# Variants of a nanobody against acetolactate synthase

The target was acetolactate synthase from the Telluria group, and the sequence used may represent one domain of it. The binder was a 119-residue nanobody (VHH) directed at a helix and its neighbouring strand.

Target sequence: MNTEQRTFRLRLDRCSAMDAAEAVLATLRRGGVQLHAMRMAPGVHGMNLDLDVAAEGEDALVLARMRLCNLIGVLKIRVQSRAYAPI

Starting binder sequence: EVQLVESGGGLVQPGRSLTLSCAASGFTVSTAPMGWYRQAPGKQRELVAAIFGGRTYYADSVKGRFTISRDNAKNSIYLQMNSLRPEDTALYYCARHGLNSGGDLGLYWGQGTQVTVSS

The two are predicted to dock like this:
């Protein structure tokens, strides 16, 4: 078993943020990505959506990021890995 | 210093084939997730095909018709497009995704190559 964990940090279009967040969650669910935590708050350039996620194997998380890039209302995606996180 | 140069686009009749090429510099293509995206006028850009970790992904609209491949010796990726349809008309972009090393490494795009499928 090789469970991978990441934090996906997204910027969503402010006017469509709820629809965009719904599409993001559906995409993750269909891709076998588990949601561990979700944080959503207004930001300077849109709505910030932070997702702590896990999946079996790194490939599922890579594909998830690649699929999220084409969702309406997703303006930016950044990914942080567990290997980077402070202890 | 990362550069991606797409080529191979053109005007073709429906049912014909094209091969798109993406020459990369500033990184080794086998070390990063890469994909082909397309954007038709008035539509959102969509992921068409991806290659990463020995795996491939295809959008449902192109499965069985398009094939992504990688040539490490030429530091390039390709998109073989068969049985082209008018709805495949779009500007096609090669893209490199950042990996999992902290922060947003960004999505690097080429300039795109136009594919037009028309009678």
């Amino acid at each position: 078993m090789n469970t991978e964990q990441r934090t996906f940090r997204l910027r969503l279009d402010r006017c469509s943020a709820m629809d965009a967040a719904e599409a993001v969650l559906a995409t993750l669910r269909r891709g076998g990505v588990q949601l561990h935590a979700m944080r959503m708050a207004p930001g300077v350039h849109g709505m910030n959506l932070d997702l702590d996620v896990a999946a079996e194997g790194e490939d599922a998380l890579v594909l998830a990021r690649m699929r999220l890039c084409n969702l309406i209302g997703v303006l930016k995606i950044r990914v942080q890995s567990r290997a980077y996180a402070p202890i | 210093e990362v550069q991606l140069v797409e080529s191979g686009g053109g005007l073709v009749q429906p049912g014909r084939s094209l091969t798109l090429s993406c020459a990369a510099s500033g990184f080794t293509v086998s070390t990063a997730p890469m994909g082909w995206y397309r954007q038709a006028p008035g539509k959102q850009r969509e992921l068409v095909a991806a290659i990463f970790g020995g795996r491939t992904y295809y959008a449902d609209s192109v499965k069985g018709r398009f094939t992504i491949s990688r040539d490490n010796a030429k530091n390039s990726i390709y998109l073989q497009m068969n049985s082209l349809r008018p709805e495949d008309t779009a500007l096609y972009y090669c893209a490199r995704h950042g990996l999992n090393s902290g922060g947003d490494l960004g999505l690097y795009w080429g300039q795109g190559t136009q594919v037009t499928v028309s009678s």

Numbering is sequential along each chain and follows no antibody scheme. The target helix presented a hydrophobic patch of Val62, Leu63, Met66 and Cys69, bordered by Asp59, Arg65 and Arg67, with Arg78 on the strand. All structures and binding outcomes were computed, and none was measured. Each round was compared with the parent, the best design up to that point, and only variants that improved on it were carried forward.

## The CDR loops along the helix

Round 1 put phenylalanine in place of binder Pro33, a CDR1 residue resting on target Val62. Introducing this change lowered the predicted affinity. The variant could not be placed reliably on the target, possibly because the ring was too bulky for the space beside the helix.

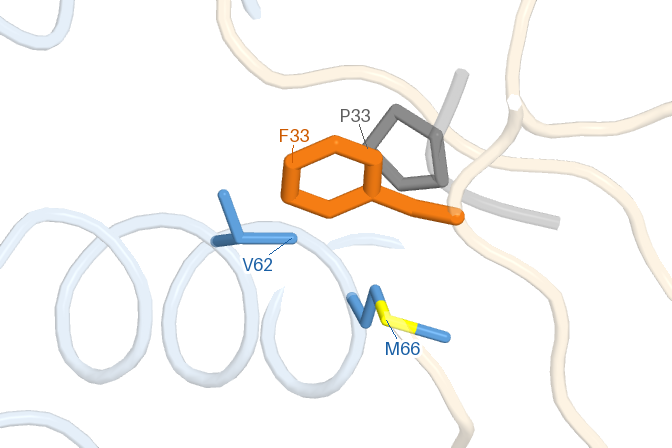
Phenylalanine (orange) in place of binder Pro33 (gray), with target Val62 and Met66 in blue. In every panel, a dashed line is a polar contact in that particular model; the text goes by what most predictions agree on, which may be fewer bonds.

Round 2 combined methionine in place of Pro33, isoleucine in place of Phe52 and arginine in place of Asn100. Pro33 had touched target Val62, Phe52 in CDR2 had covered target Asp59, Val62 and Leu63, and Asn100 in CDR3 had no stable partner. In the predictions, the combination appeared to compromise binding. No dependable complex emerged, and although crowding at position 33 would fit, no single change could be blamed.

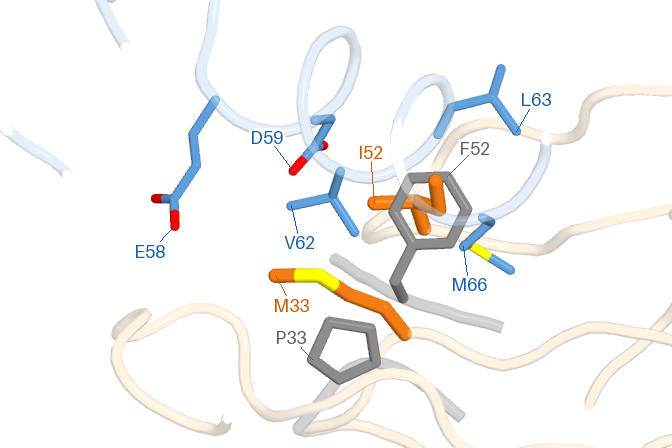
Isoleucine in place of Phe52 and methionine in place of Pro33, with target Asp59, Val62, Leu63 and Met66.

Round 3 tested aspartate in place of the unengaged binder Asn100. The change appeared beneficial to predicted binding and entered the parent. Asp100 itself found no consistent partner, but hydrogen bonds formed from binder Gln44 to the target Asn70 backbone, from the binder His97 backbone to target Arg65, and between the backbones of binder Gly103 and target Val79. The negative charge may have helped CDR3 settle against this basic surface.

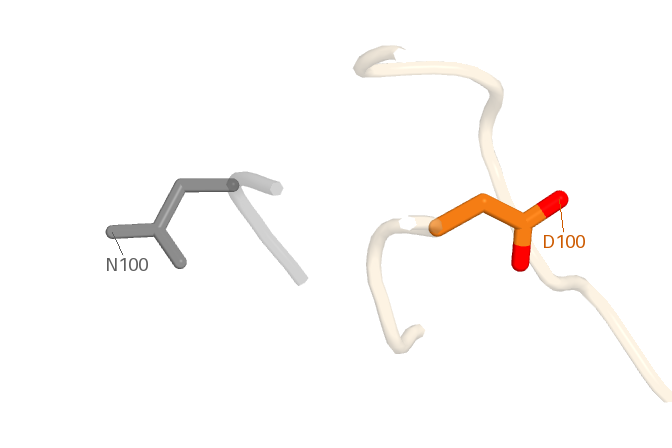
Aspartate in place of Asn100, with the old binder superposed on the new pose and no target residue near enough to draw.

Round 4 put threonine in place of Pro33, histidine in place of Tyr57 and aspartate in place of Gly103. Pro33 had contacted target Val62, Tyr57 in CDR2 had touched target Leu63 and hydrogen-bonded to Arg67, and Gly103 had paired with the target Val79 backbone. Under these changes, modelled binding was better, and all three were kept.

Thr33 now lay against target Met66, His57 retained target Leu63, and Asp103 grazed target Arg78. Binder Arg45 gained a hydrogen bond to the target Cys69 backbone, binder Gly98 took over the backbone bond to target Arg65 from His97, and binder Leu99 lost its packing against target Arg65 and Val79. This round could not apportion the benefit.

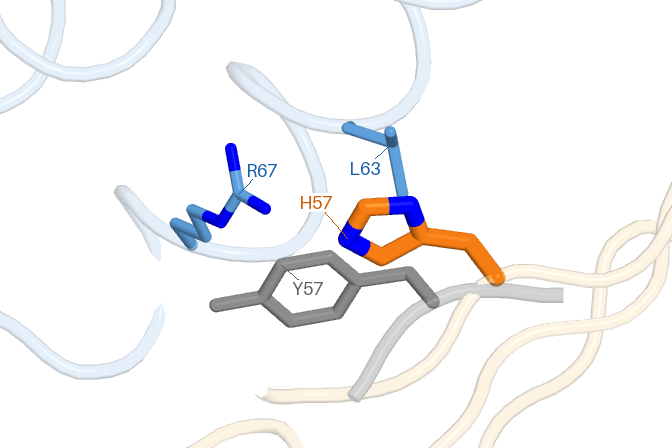
Histidine in place of Tyr57, with target Leu63 and Arg67.

Round 5 isolated isoleucine in place of Phe52, whose ring spanned target Asp59, Val62, Leu63 and Met66. For this change, binding was expected to hold, and the parent was retained. Ile52 kept all those partners except Met66, while binder Gln44 gained contact with target Asn70 and Leu71. A smaller hydrophobic group apparently sufficed in this pose.

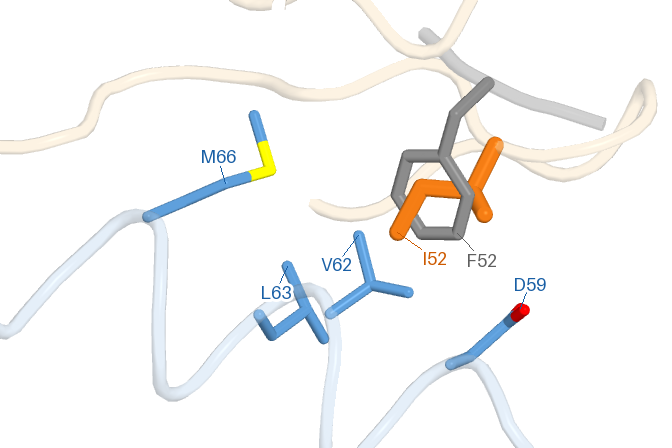
Isoleucine in place of Phe52, with target Asp59, Val62, Leu63 and Met66.

## The charged borders of the site

Round 6 combined glutamate in place of Arg55, tyrosine in place of Leu99 and arginine in place of Asp103. Arg55 in CDR2 had formed a salt bridge with target Asp59, the Leu99 backbone had bonded to target Arg65, and Asp103 had skimmed target Arg78. Introducing the three changes sharply lowered the predicted affinity. No reliable binding mode remained. Either charge reversal could have caused repulsion, but their effects were not separated from that of the tyrosine.

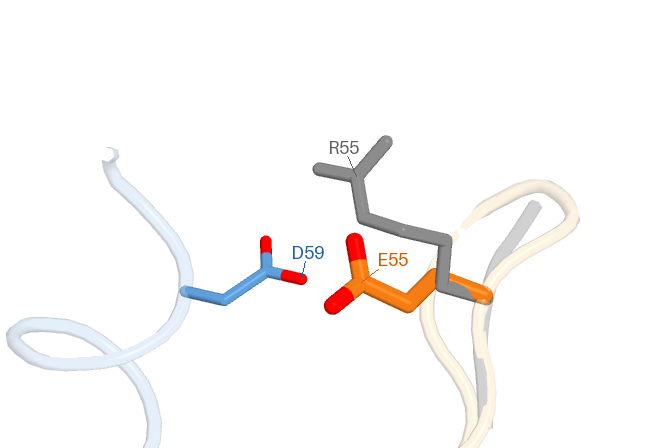
Glutamate in place of Arg55, superposed on the parent's pose beside target Asp59.

Round 7 altered CDR3 with glutamate in place of Gly98, arginine in place of Gly102 and phenylalanine in place of Asp104. The Gly98 backbone had bonded to target Arg65, Gly102 had lightly touched target Arg78, and Asp104 had lain against target Lys76. By the calculations, the set appeared to compromise binding. Glu98 only brushed target Arg65, Arg102 had no lasting partner, Phe104 leaned on target Arg78, and binder Leu99 reached target Val62. The lost hydrogen bond or a poorer charge match with the basic strand may have contributed.

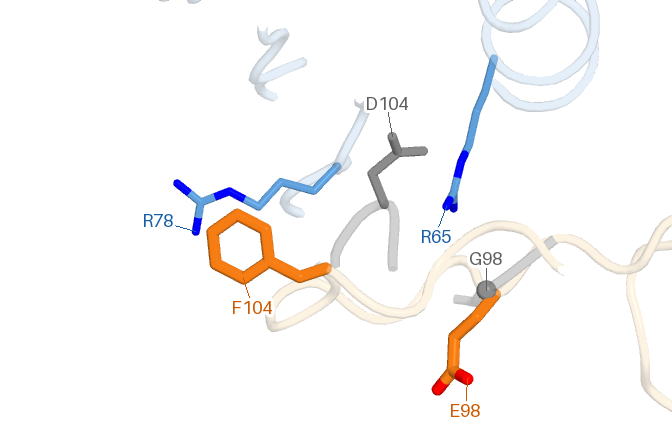
Phenylalanine in place of Asp104 and glutamate in place of Gly98, with target Arg65 and Arg78 and the old binder superposed on the new pose.

Round 8 put alanine in place of Arg55, the salt-bridge partner of target Asp59. The change appeared strongly detrimental to predicted binding. The complex became uncertain, suggesting that the ion pair anchored CDR2.

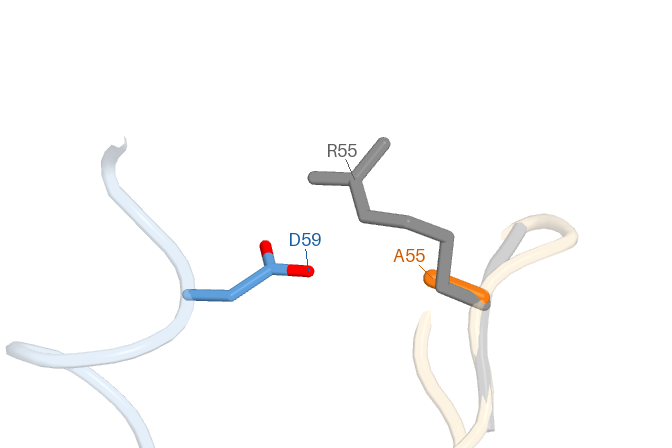
Alanine in place of Arg55, superposed on the parent's pose beside target Asp59.

Round 9 tested leucine in place of Asp103, which had scarcely reached target Arg78. Under this change, computed binding was essentially unaffected, and aspartate stayed. Leu103 made no persistent contact, while binder Gln44 met target Asn70. The charge at position 103 therefore seemed dispensable.

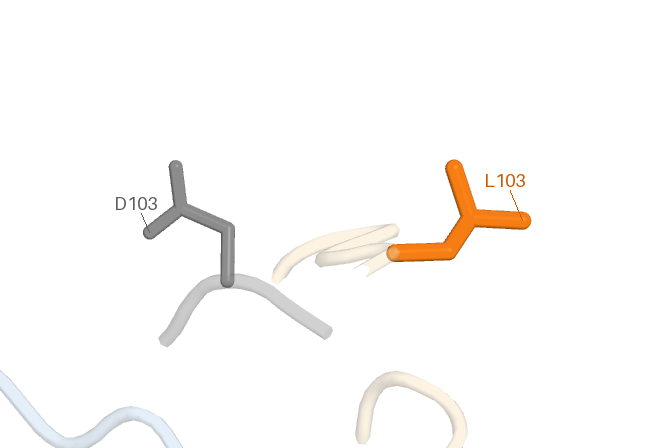
Leucine in place of Asp103, with the old binder superposed on the new pose and no target residue in drawing range.

Round 10 put valine in place of Asp100, which in this parent formed a salt bridge with target Arg65. For this change, the model expected binding to hold, so the parent stood. Val100 had no stable target contact. The bridge apparently contributed little here, despite the gain in round 3.

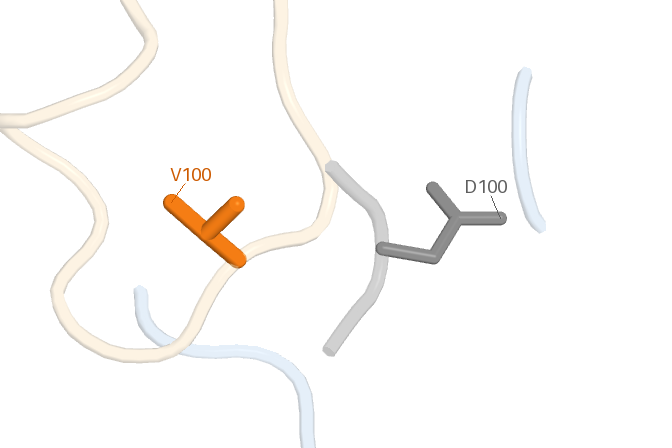
Valine in place of Asp100, with the old binder superposed on the new pose and no target residue close enough to show.

Round 11 tested aspartate in place of Arg55, opposite target Asp59. Introducing it greatly lowered the predicted affinity. The binder had no well-defined placement, consistent with an ion pair giving way to like charges.

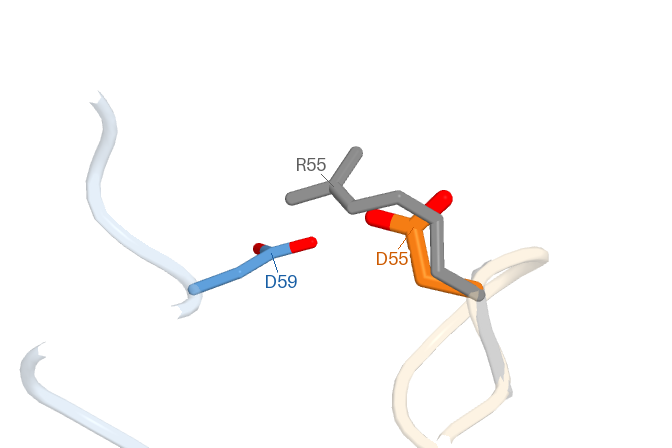
Aspartate in place of Arg55, superposed on the parent's pose beside target Asp59.

Round 12 isolated glutamate in place of Arg55, at the same salt bridge. In the predictions, this appeared to compromise binding severely. Again no trustworthy complex was obtained, and this change alone could have accounted for round 6. Since alanine was also very costly, loss of the arginine probably mattered even without repulsion.

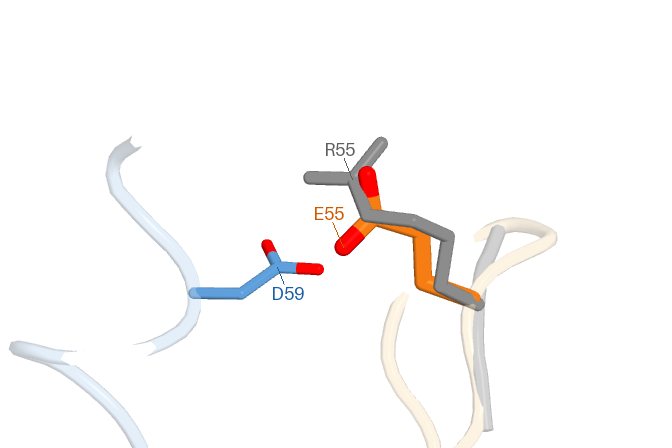
Glutamate in place of Arg55, overlaid on the parent's pose with target Asp59.

Round 13 put glutamate in place of Asp103, at the fringe of target Arg78. The change appeared highly detrimental to modelled binding. Glu103 still only grazed that arginine, binder Arg45 lost its bond to the target Cys69 backbone, and binder Gln44 met target Ile72. These contacts did not explain so large a loss, particularly as leucine had been tolerated.

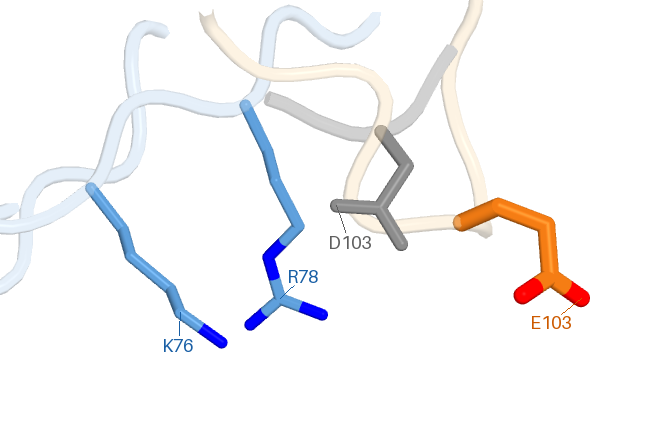
Glutamate in place of Asp103, with target Lys76 and Arg78.

## The base of CDR3

Round 14 tested tyrosine in place of Leu107, which sat against target Cys69. Under this change, predicted binding was far worse. No pose could be assigned with confidence, perhaps because the larger, more polar ring did not fit where leucine had.

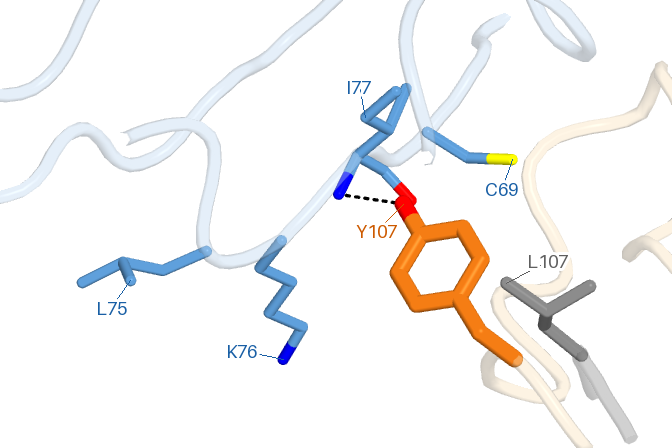
Tyrosine in place of Leu107, with target Cys69, Leu75, Lys76 and Ile77.

Round 15 put glutamate in place of His97, which had rested on target Met66. For this change, binding was expected to rise, and the variant became the parent. Glu97 lay along target Arg65 and formed a salt bridge with it, and the pose shifted.

On the target strand, Lys76 gained a salt bridge with binder Asp100, Arg78 met binder Asp104, and Ile77 made a backbone hydrogen bond with binder Leu105. Binder Tyr37 and Arg45 gave up contacts with target Cys69, and binder Gly98 lost its bond to target Arg65. The new charge pairing and closer engagement of the strand probably outweighed those losses.

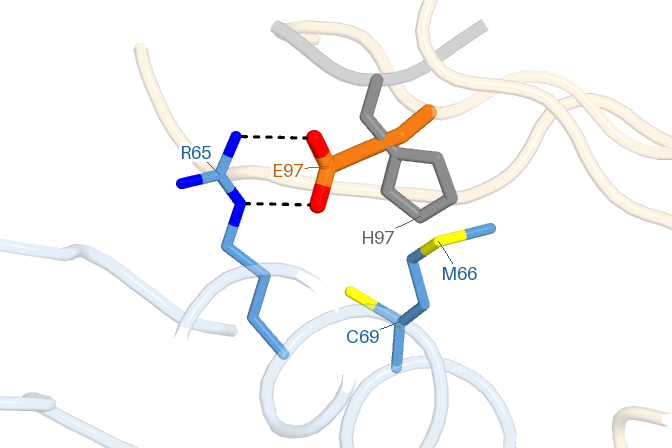
Glutamate in place of His97, with target Arg65, Met66 and Cys69.

## The CDR2 face

Round 16 tested isoleucine in place of Phe52 in the new parent, where the ring covered target Asp59, Val62 and Leu63. By the calculations, it appeared to compromise binding severely. Ile52 kept those partners, but binder Arg45 lost a hydrogen bond to target Asn70, binder Leu107 lost contact with the same residue, and the bridge from binder Asp100 to target Lys76 broke. Given the neutral result of round 5, the shifted pose may have depended more on the ring for support.

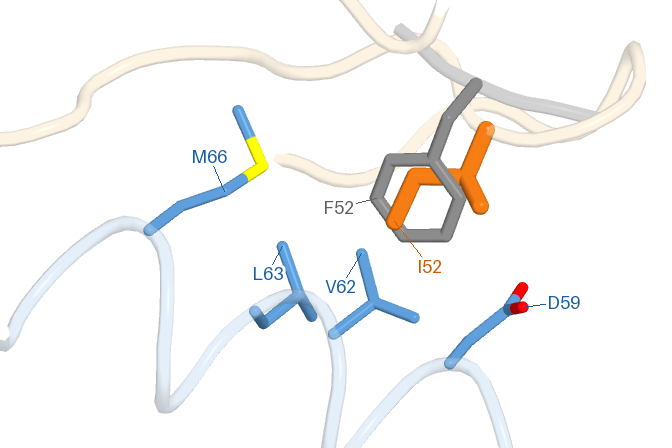
Isoleucine in place of Phe52, beside target Asp59, Val62, Leu63 and Met66.

Round 17 put tyrosine in place of His57, which touched target Asp59 and Leu63 and hydrogen-bonded to the former. This reversion appeared detrimental to predicted binding. Tyr57 retained target Leu63 but bonded to target Arg67 instead, suggesting that the shorter histidine was better placed to engage Asp59.

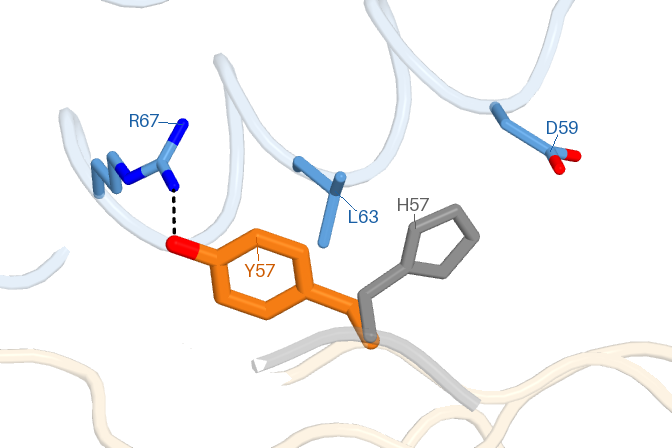
Tyrosine in place of His57, with target Asp59, Leu63 and Arg67.

## The interface as a whole

The best design came from round 15 and differed from the start at Thr33, His57, Glu97, Asp100 and Asp103. Its interface was modelled with confidence, and its predicted binding was far better than that of the starting binder.

Final binder sequence: EVQLVESGGGLVQPGRSLTLSCAASGFTVSTATMGWYRQAPGKQRELVAAIFGGRTHYADSVKGRFTISRDNAKNSIYLQMNSLRPEDTALYYCAREGLDSGDDLGLYWGQGTQVTVSS

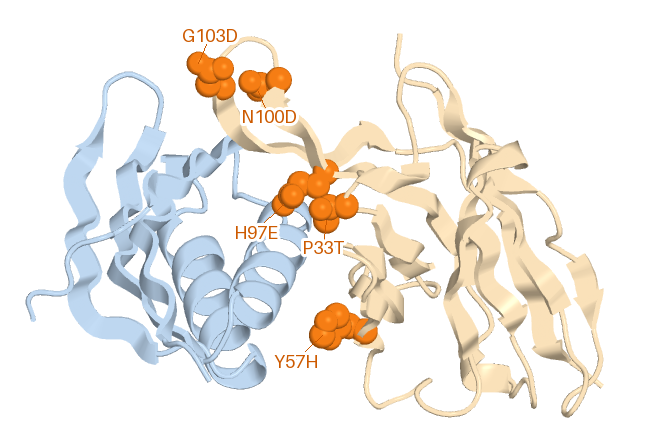
The final complex, with the target in pale blue, the binder in pale orange and side chains differing from the start as orange spheres.

The predictions favored a binder that covered the hydrophobic helix and matched the charges on either side. Binder Thr33, Leu47 and Ala50 surrounded target Met66, aromatic Phe52 covered target Val62 and Leu63, and aliphatic Leu107 met target Cys69, while framework Tyr37 and Arg45 engaged target Asn70. Target Asp59 was best served by arginine at binder position 55, supported by histidine at 57. The basic side favored an acidic CDR3, with Glu97 facing target Arg65, Asp100 and Asp104 facing target Lys76, and Asp104 also reaching target Arg78, beside the backbone pairing of binder Leu105 with target Ile77.

The predictions argued against alanine or an acid at binder position 55, phenylalanine at 33, tyrosine at 107 and glutamate at 103. Isoleucine at 52 was tolerated only before the pose shifted, so the neutral changes at positions 100 and 103 would need retesting in the final design.